The target is a bacterial capsular biosynthesis protein.

Target sequence: MKENYANYIYVDLDGTLCPLKGQGERYEDLPANEEVIRRLLVARKQGYQIVIHTARNMRTYQGELSRINIETAPCILEWLKKRNVPFDGLLVGKPWPGPRGYYVDDRTVRPDEFVRLDEEGIRTLLMGPEAGGI

Starting minibinder sequence: NPPPKLYRVKVRLRRRDGPDREPVDVYFEEEISDPALAAPELIAFWERNGFDVVSIRLRRLDQ

This is the structural model for those sequences.
């Protein structure tokens, strides 16, 4: 029986591919995190599909029906192109967890772990030593 | 006006200019009252922003 599932990396934008935007800064001017980009290039060569998954502007428009996330996406696409970020898709509208919120998930790494570890290291971190040989 | 319903929208885009002809996918969820009116509006929006829309799919999520 053959398995043909694609494998994905969902990577955050603000705080991961670029710094959090400060007061008076513009999104288009934010620098890219080159170490995350380098690591995404490696992962893409390993066969991962890269999807940028972002909560950008969800705070500003929380609780309002609108096309807000659509209007954010063109600026993100331009930034990604300008900074040569490798990606296959963009998923906007990630739930924003609030100013003190966070995500709990068994399939996640911190940006510094992603940069520091190779594929085997990440698998060991996520799945324990028995899974690390894949 | 029918009440809006939640949709998953996938837009496959290709830049009109430049050497990079590989499509990219943009996904989002949005409440849409009339998908037949929303789809042309989404296409026009992306075209104004320098993209050809290769495909657009609206899939209802709330039944």
């Amino acid at each position: 029986m053959k398995e043909n599932y694609a494998n994905y990396i969902y990577v955050d934008l603000d705080g991961t591919l670029c710094p959090l935007k400060g007061q008076g800064e513009r999104y288009e001017d934010l620098p890219a995190n080159e170490e995350v980009i380098r690591r995404l290039l490696v992962a893409r060569k390993q066969g991962y599909q890269i999807v940028i998954h972002t909560a950008r502007n969800m705070r500003t428009y929380q609780g309002e029906l609108s096309r807000i996330n659509i209007e954010t996406a063109p600026c993100i696409l331009e930034w990604l192109k300008k900074r040569n970020v490798p990606f296959d898709g963009l998923l906007v509208g990630k739930p924003w967890p609030g100013p003190r919120g966070y995500y709990v998930d068994d399939r996640t790494v911190r940006p510094d772990e992603f940069v520091r570890l190779d594929e085997e290291g990440i698998r060991t971190l996520l799945m324990g030593p028995e899974a690390g040989g894949i | 006006n029918p009440p809006p319903k939640l949709y998953r929208v996938k837009v496959r885009l290709r830049r009109r200019d430049g050497p990079d002809r590989e499509p990219v996918d943009v996904y989002f969820e949005e409440e849409i009252s009339d998908p037949a009116l929303a789809a042309p509006e989404l296409i026009a929006f992306w075209e104004r922003n320098g993209f050809d829309v290769v495909s657009i799919r609206l899939r209802r999520l709330d039944q």

All structures and binding outcomes described here were predicted by computation, and none was measured in an experiment.

## Mutant 1: V26F

In the presence of V26F, predicted binding appeared little changed from the starting design, which served as the template. V26, on the binder's second strand, had rested against target L90. The larger phenylalanine also reached target I70, A73 and V92, but binder F28 lost its own contact with V92. One side chain may simply have taken over part of another's job, and the substitution was not kept.

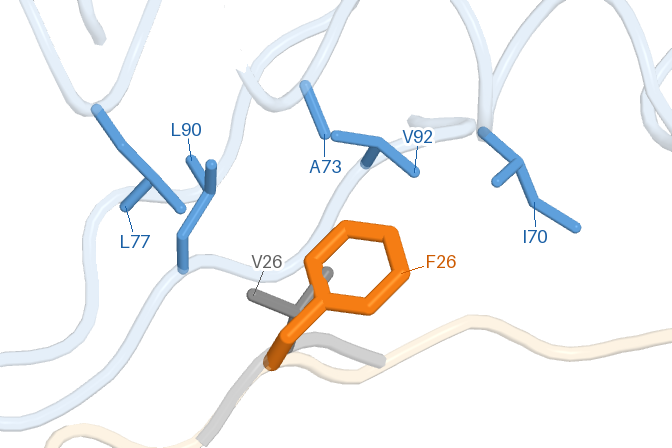
V26F, with the old side chain in gray, the new one in orange, and target I70, A73, L77, L90 and V92 in blue. Only one of the repeated predictions is pictured each time, with dashes for its possible hydrogen bonds; a bond that most other predictions lack is treated as absent in the text.

## Mutant 2: Y27M

When Y27M was made in the binder, predicted binding went up. Y27 had formed backbone hydrogen bonds with target L90 and V92, pairing the second strand with a target strand, while its ring lay against L91. Methionine preserved all of this and added contacts with target V51 and G89. Its flexible, unbranched chain probably followed this nonpolar surface better than a rigid ring could. This mutant became the template.

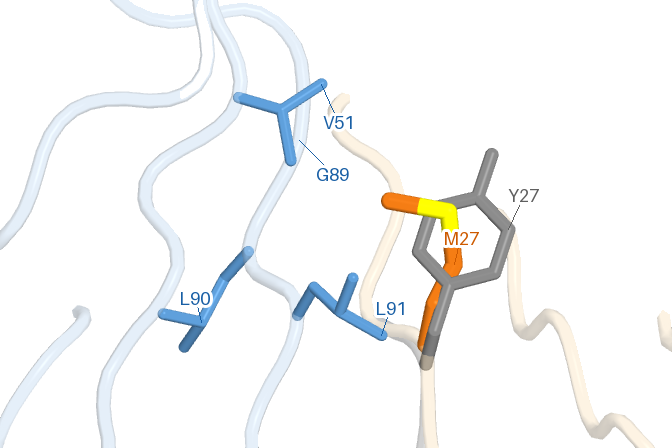
Y27M beside target V51, G89, L90 and L91.

## Mutant 3: V24E

The effect of V24E was a large drop in predicted binding relative to the template. Glutamate still touched target F87, as valine had, but neighboring binder D25 lost its backbone hydrogen bond to target D88. A carboxylate is a poor partner for an aromatic face, especially near an aspartate, and it may have loosened this end of the strand pairing. V24 was retained.

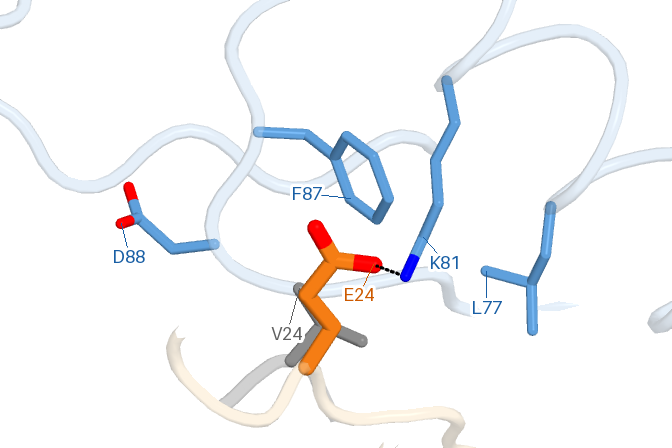
V24E with target L77, K81, F87 and D88.

## Mutant 4: N49R

After the N49R substitution, predicted affinity held about level. N49, on the binder's helix, had leaned against P74 in a target helix, and arginine did the same. The longer, positively charged side chain found no additional partner, which may be why it made so little difference. The template did not change.

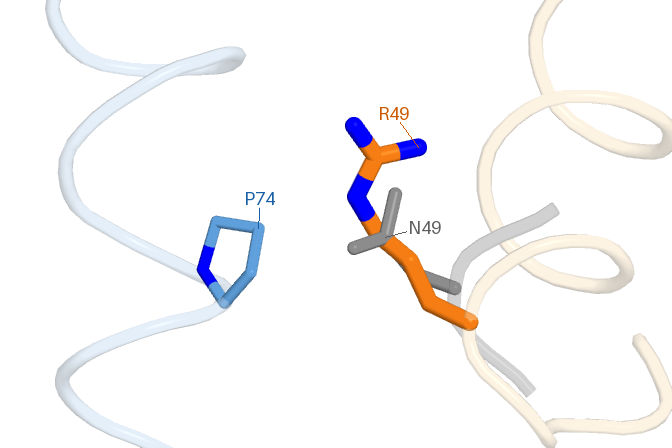
N49R next to target P74.

## Mutant 5: F28R

In the presence of F28R, modelled binding appeared diminished. In the template, F28 on the second strand lay against target N69. Arginine kept that contact, reached target V92 and donated a hydrogen bond to the backbone of target L65. Added contacts need not mean a better interface: these apparently could not replace the broad, rigid aromatic ring. F28 stayed.

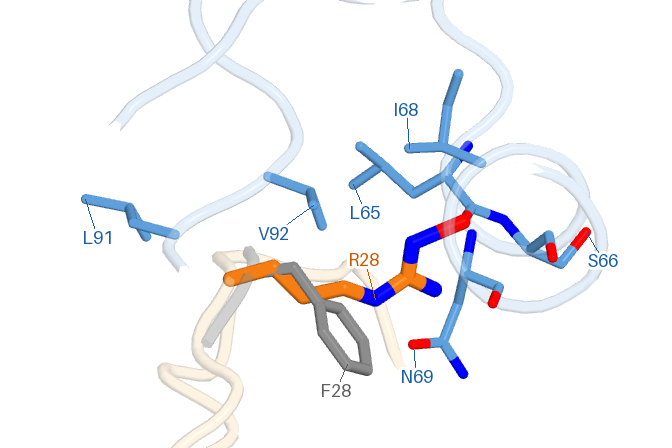
F28R among target L65, S66, I68, N69, L91 and V92.

## Mutant 6: E30D

With E30D in the binder, predicted binding stayed roughly where it was. E30, farther along the second strand, had both touched target S66 and formed a hydrogen bond with it. The shorter aspartate kept the contact without the bond. That bond probably contributed little, as is common where water can satisfy the same polar groups. The template kept E30.

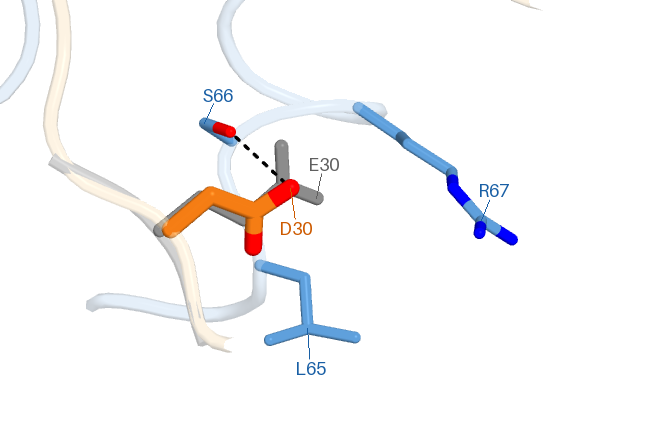
E30D near target L65, S66 and R67.

## Mutant 7: E29W

The effect of E29W was to reduce predicted binding relative to the template. E29, on the second strand, had made no consistent contact with the target, whereas tryptophan settled against target L91. A new nonpolar contact would ordinarily seem helpful, so the contacts do not explain the decline. The substitution was dropped.

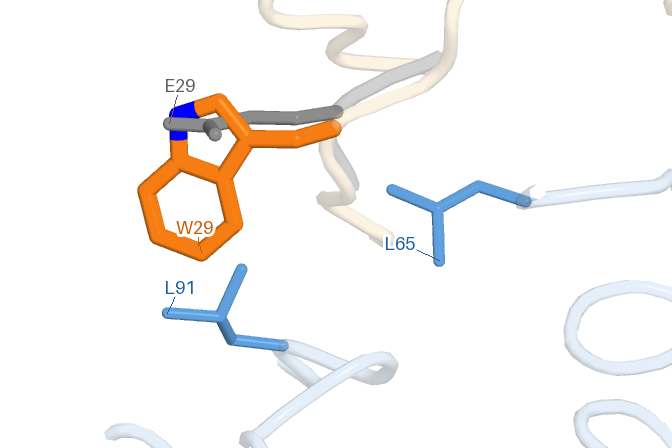
E29W with target L65 and L91.

## Mutant 8: E30H

As a result of E30H, computed affinity decreased. Histidine remained against target S66 but lacked the hydrogen bond that glutamate had made. Aspartate had lost the same bond without a penalty, so that loss alone is an unlikely cause. The imidazole ring may have suited the space beside this target loop less well, and the template was left as it was.

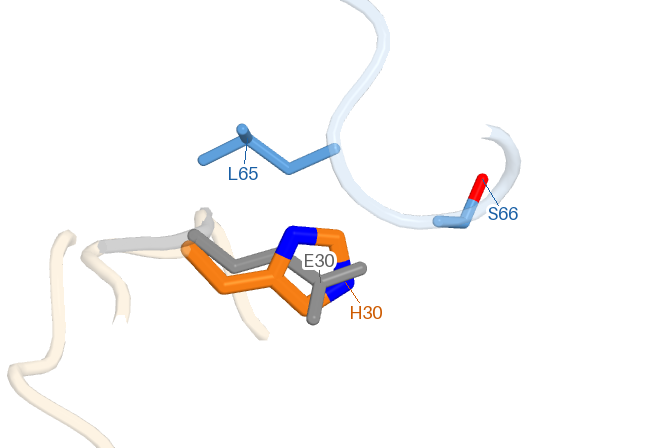
E30H beside target L65 and S66.

## Mutant 9: M27L

In the presence of M27L, predicted binding appeared greatly diminished. Leucine maintained the backbone hydrogen bonds to target L90 and V92 and the contact with L91, but no longer reached V51 or G89. The two side chains are similar in size and both nonpolar, which points to shape: branched leucine probably could not extend across the target's strands as methionine did. M27 was retained.

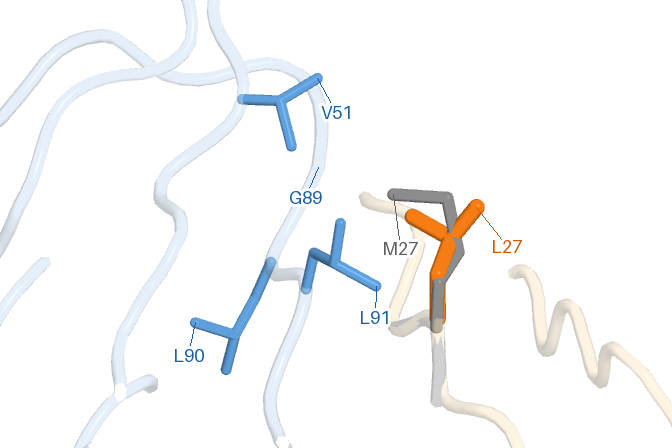
M27L with target V51, G89, L90 and L91.

## Mutant 10: L13F

When L13F was made, predicted binding went down sharply. Both side chains at this first-strand position only grazed target L77, and the changes lay elsewhere. Binder R15 lost its salt bridge to target E78, gained a hydrogen bond to the backbone of target F87 and came near the like-charged target R44. Binder D17 gained a salt bridge to target K81, while binder N49 parted from target P74. The bulkier ring may have shifted how the binder sat, and it was not kept.

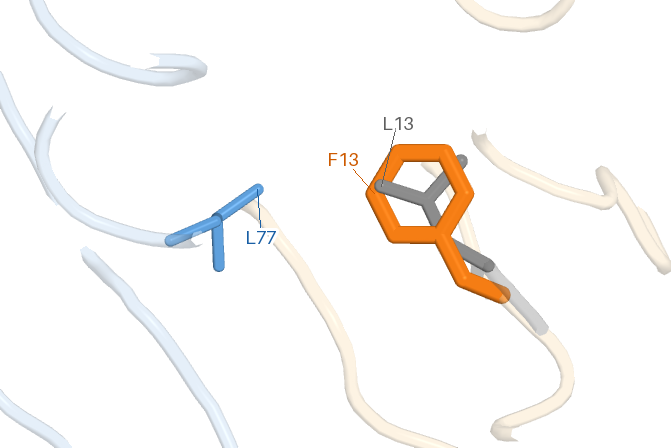
L13F near target L77.

## Mutant 11: F28L

The effect of F28L was weaker predicted binding than the template's. Where phenylalanine had rested against target N69, leucine only brushed target I70, L91 and V92. Together with the arginine result, this suggests that neither length nor nonpolar character was enough here, and that the ring's flat shape mattered. F28 again stayed.

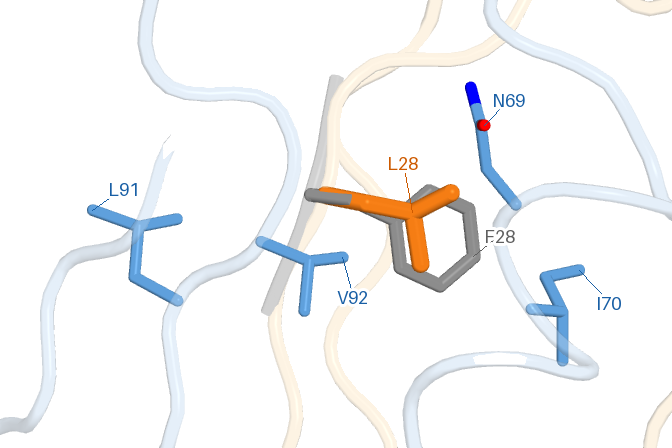
F28L among target N69, I70, L91 and V92.

## Mutant 12: D25S

Following D25S, computed affinity was essentially unchanged. Serine made the same backbone hydrogen bonds to target D88 and L90 as aspartate had. Because this second-strand position engaged the target through its main chain, the side chain's charge probably mattered little. The template kept D25.

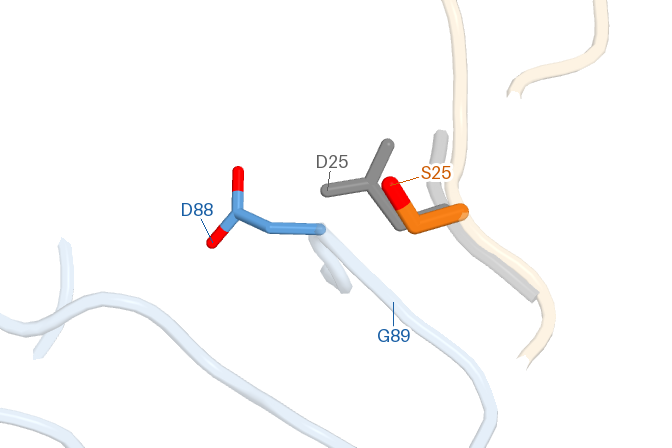
D25S alongside target D88 and G89.

## Mutant 13: E30L

In the presence of E30L, predicted binding appeared largely unaffected. Leucine gave up the hydrogen bond to target S66 but lay against both S66 and R67, and binder E41 gained a salt bridge to target R67. These changes may have roughly balanced, and a negative charge seemed unnecessary at binder position 30. The substitution was not carried forward.

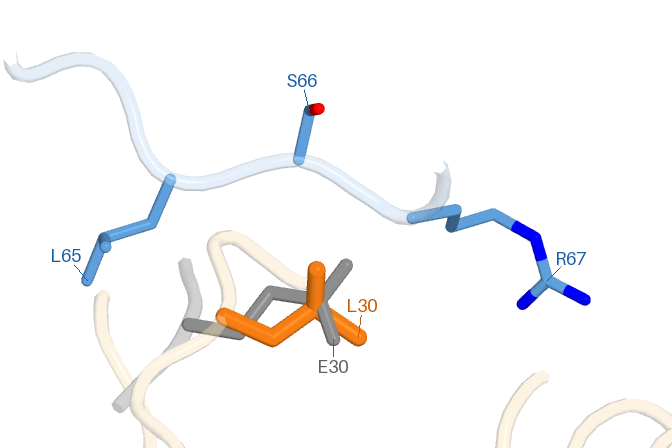
E30L with target L65, S66 and R67.

## Mutant 14: W46K

When W46K was made in the binder, predicted binding fell steeply. W46 had projected from the binder's helix onto A73, P74 and L77, a nonpolar patch on the target helix. With lysine, the binder could not be placed reliably, so no new contacts could be assigned. A slender, charged side chain presumably could not cover the patch as the broad indole had. W46 was retained.

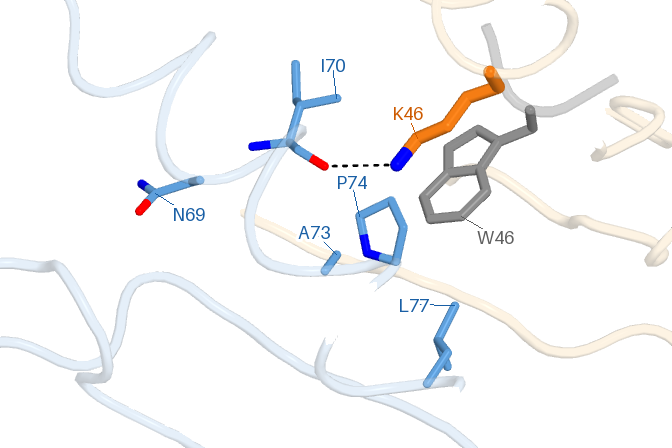
W46K with target N69, I70, A73, P74 and L77.

## Mutant 15: V24N

The effect of V24N was a severe reduction in predicted binding relative to the template. Valine had sat against target F87, but the asparagine mutant gave no trustworthy bound arrangement. Since neutral asparagine and charged glutamate both fared badly, the likelier common cause was polarity where a nonpolar side chain was needed. Valine's preference for strand conformations may also have counted, and it stayed.

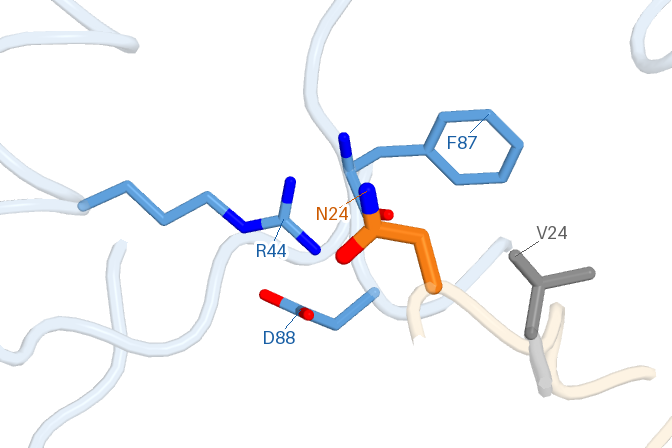
V24N laid onto the template's pose, with target R44, F87 and D88.

## Mutant 16: R8F

As a result of R8F, predicted affinity increased. R8, on the binder's first strand, had no lasting contact with the target. Phenylalanine reached target L91, which binder M27 also touched, and probably extended the nonpolar cover over that leucine. Tryptophan at binder position 29 had met the same residue and fared worse, so the direction of approach may have mattered. This mutant, carrying Y27M+R8F, became the template.

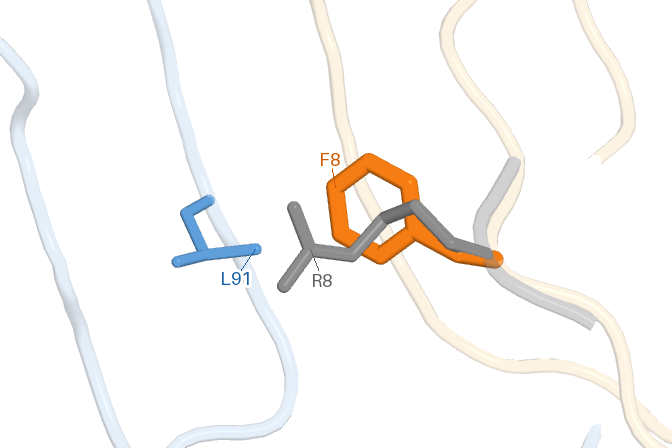
R8F next to target L91.

## Mutant 17: F45N

In the presence of F45N, modelled binding appeared weakened. F45, on the binder's helix, had spanned target I70, E71 and P74, whereas asparagine touched only I70. Binder V26 picked up a contact with target L90, but this apparently did not offset the loss of a broad nonpolar surface between the helices. The template kept F45.

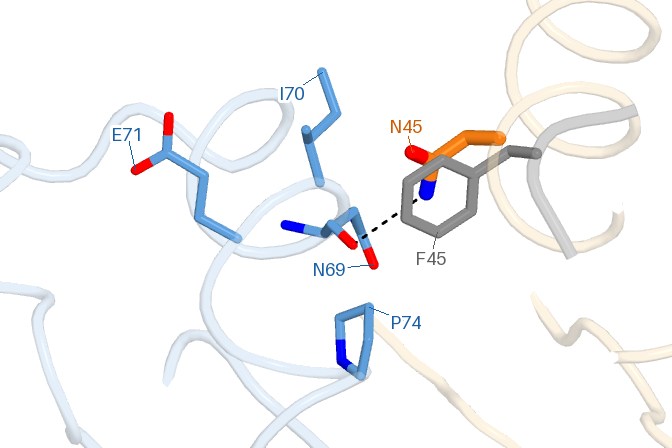
F45N with target N69, I70, E71 and P74.

## Mutant 18: G18D

When G18D was made, predicted binding went up. G18, in a binder loop, had made no stable contact with the target, and aspartate came only into glancing contact with target K81. Meanwhile, binder R15 lost a hydrogen bond to the backbone of target L77. A negative charge may have eased repulsion between target K81 and nearby binder arginines, or replacing glycine may have steadied the loop, but the contacts do not settle the cause. The substitution was kept.

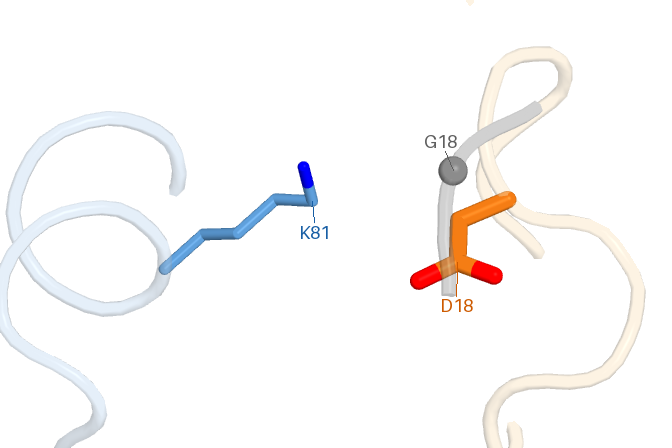
G18D near target K81.

## The final design and what the target favors

The best design carried R8F+G18D+Y27M. It was predicted to bind far better than the starting design, and its interface was modelled with confidence.

Final sequence: NPPPKLYFVKVRLRRRDDPDREPVDVMFEEEISDPALAAPELIAFWERNGFDVVSIRLRRLDQ

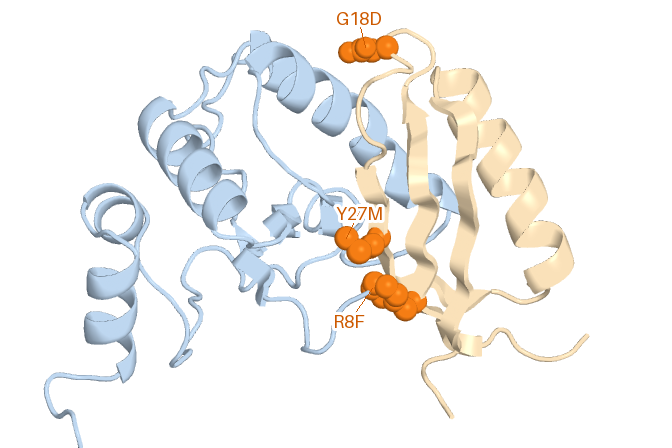
The whole final complex, with the target in pale blue, the binder in pale orange and the side chains of R8F+G18D+Y27M as orange spheres.

The predictions favor a binder that pairs a strand with the target, using the backbone of binder positions 25 and 27 to bond with target D88, L90 and V92. Around this pairing, they favor nonpolar side chains of particular shapes: valine at 24 against target F87, unbranched methionine at 27 across target V51, G89 and L91, phenylalanine at 8 over target L91, and an aromatic ring at 28 near target N69 and I70.

Against the target helix, they favor large aromatic side chains, with binder F45 and W46 covering the face from target I70 to L77. Binder V26, N49 and F51 also touched this helix in the final model. Salt bridges joined binder R15 to target E78 and binder E41 to target R67, though neither binder residue was substituted to test them. Aspartate was preferred to glycine at binder position 18, near target K81.

The binder changes to avoid most, by these predictions, are a polar residue at 24, leucine at 27, lysine at 46 and a bulky ring at 13. Giving up the ring at 28 or 45, or placing tryptophan at 29 or histidine at 30, also lowered predicted binding. Serine at 25, phenylalanine at 26, aspartate or leucine at 30 and arginine at 49 were tolerated but offered no clear advantage.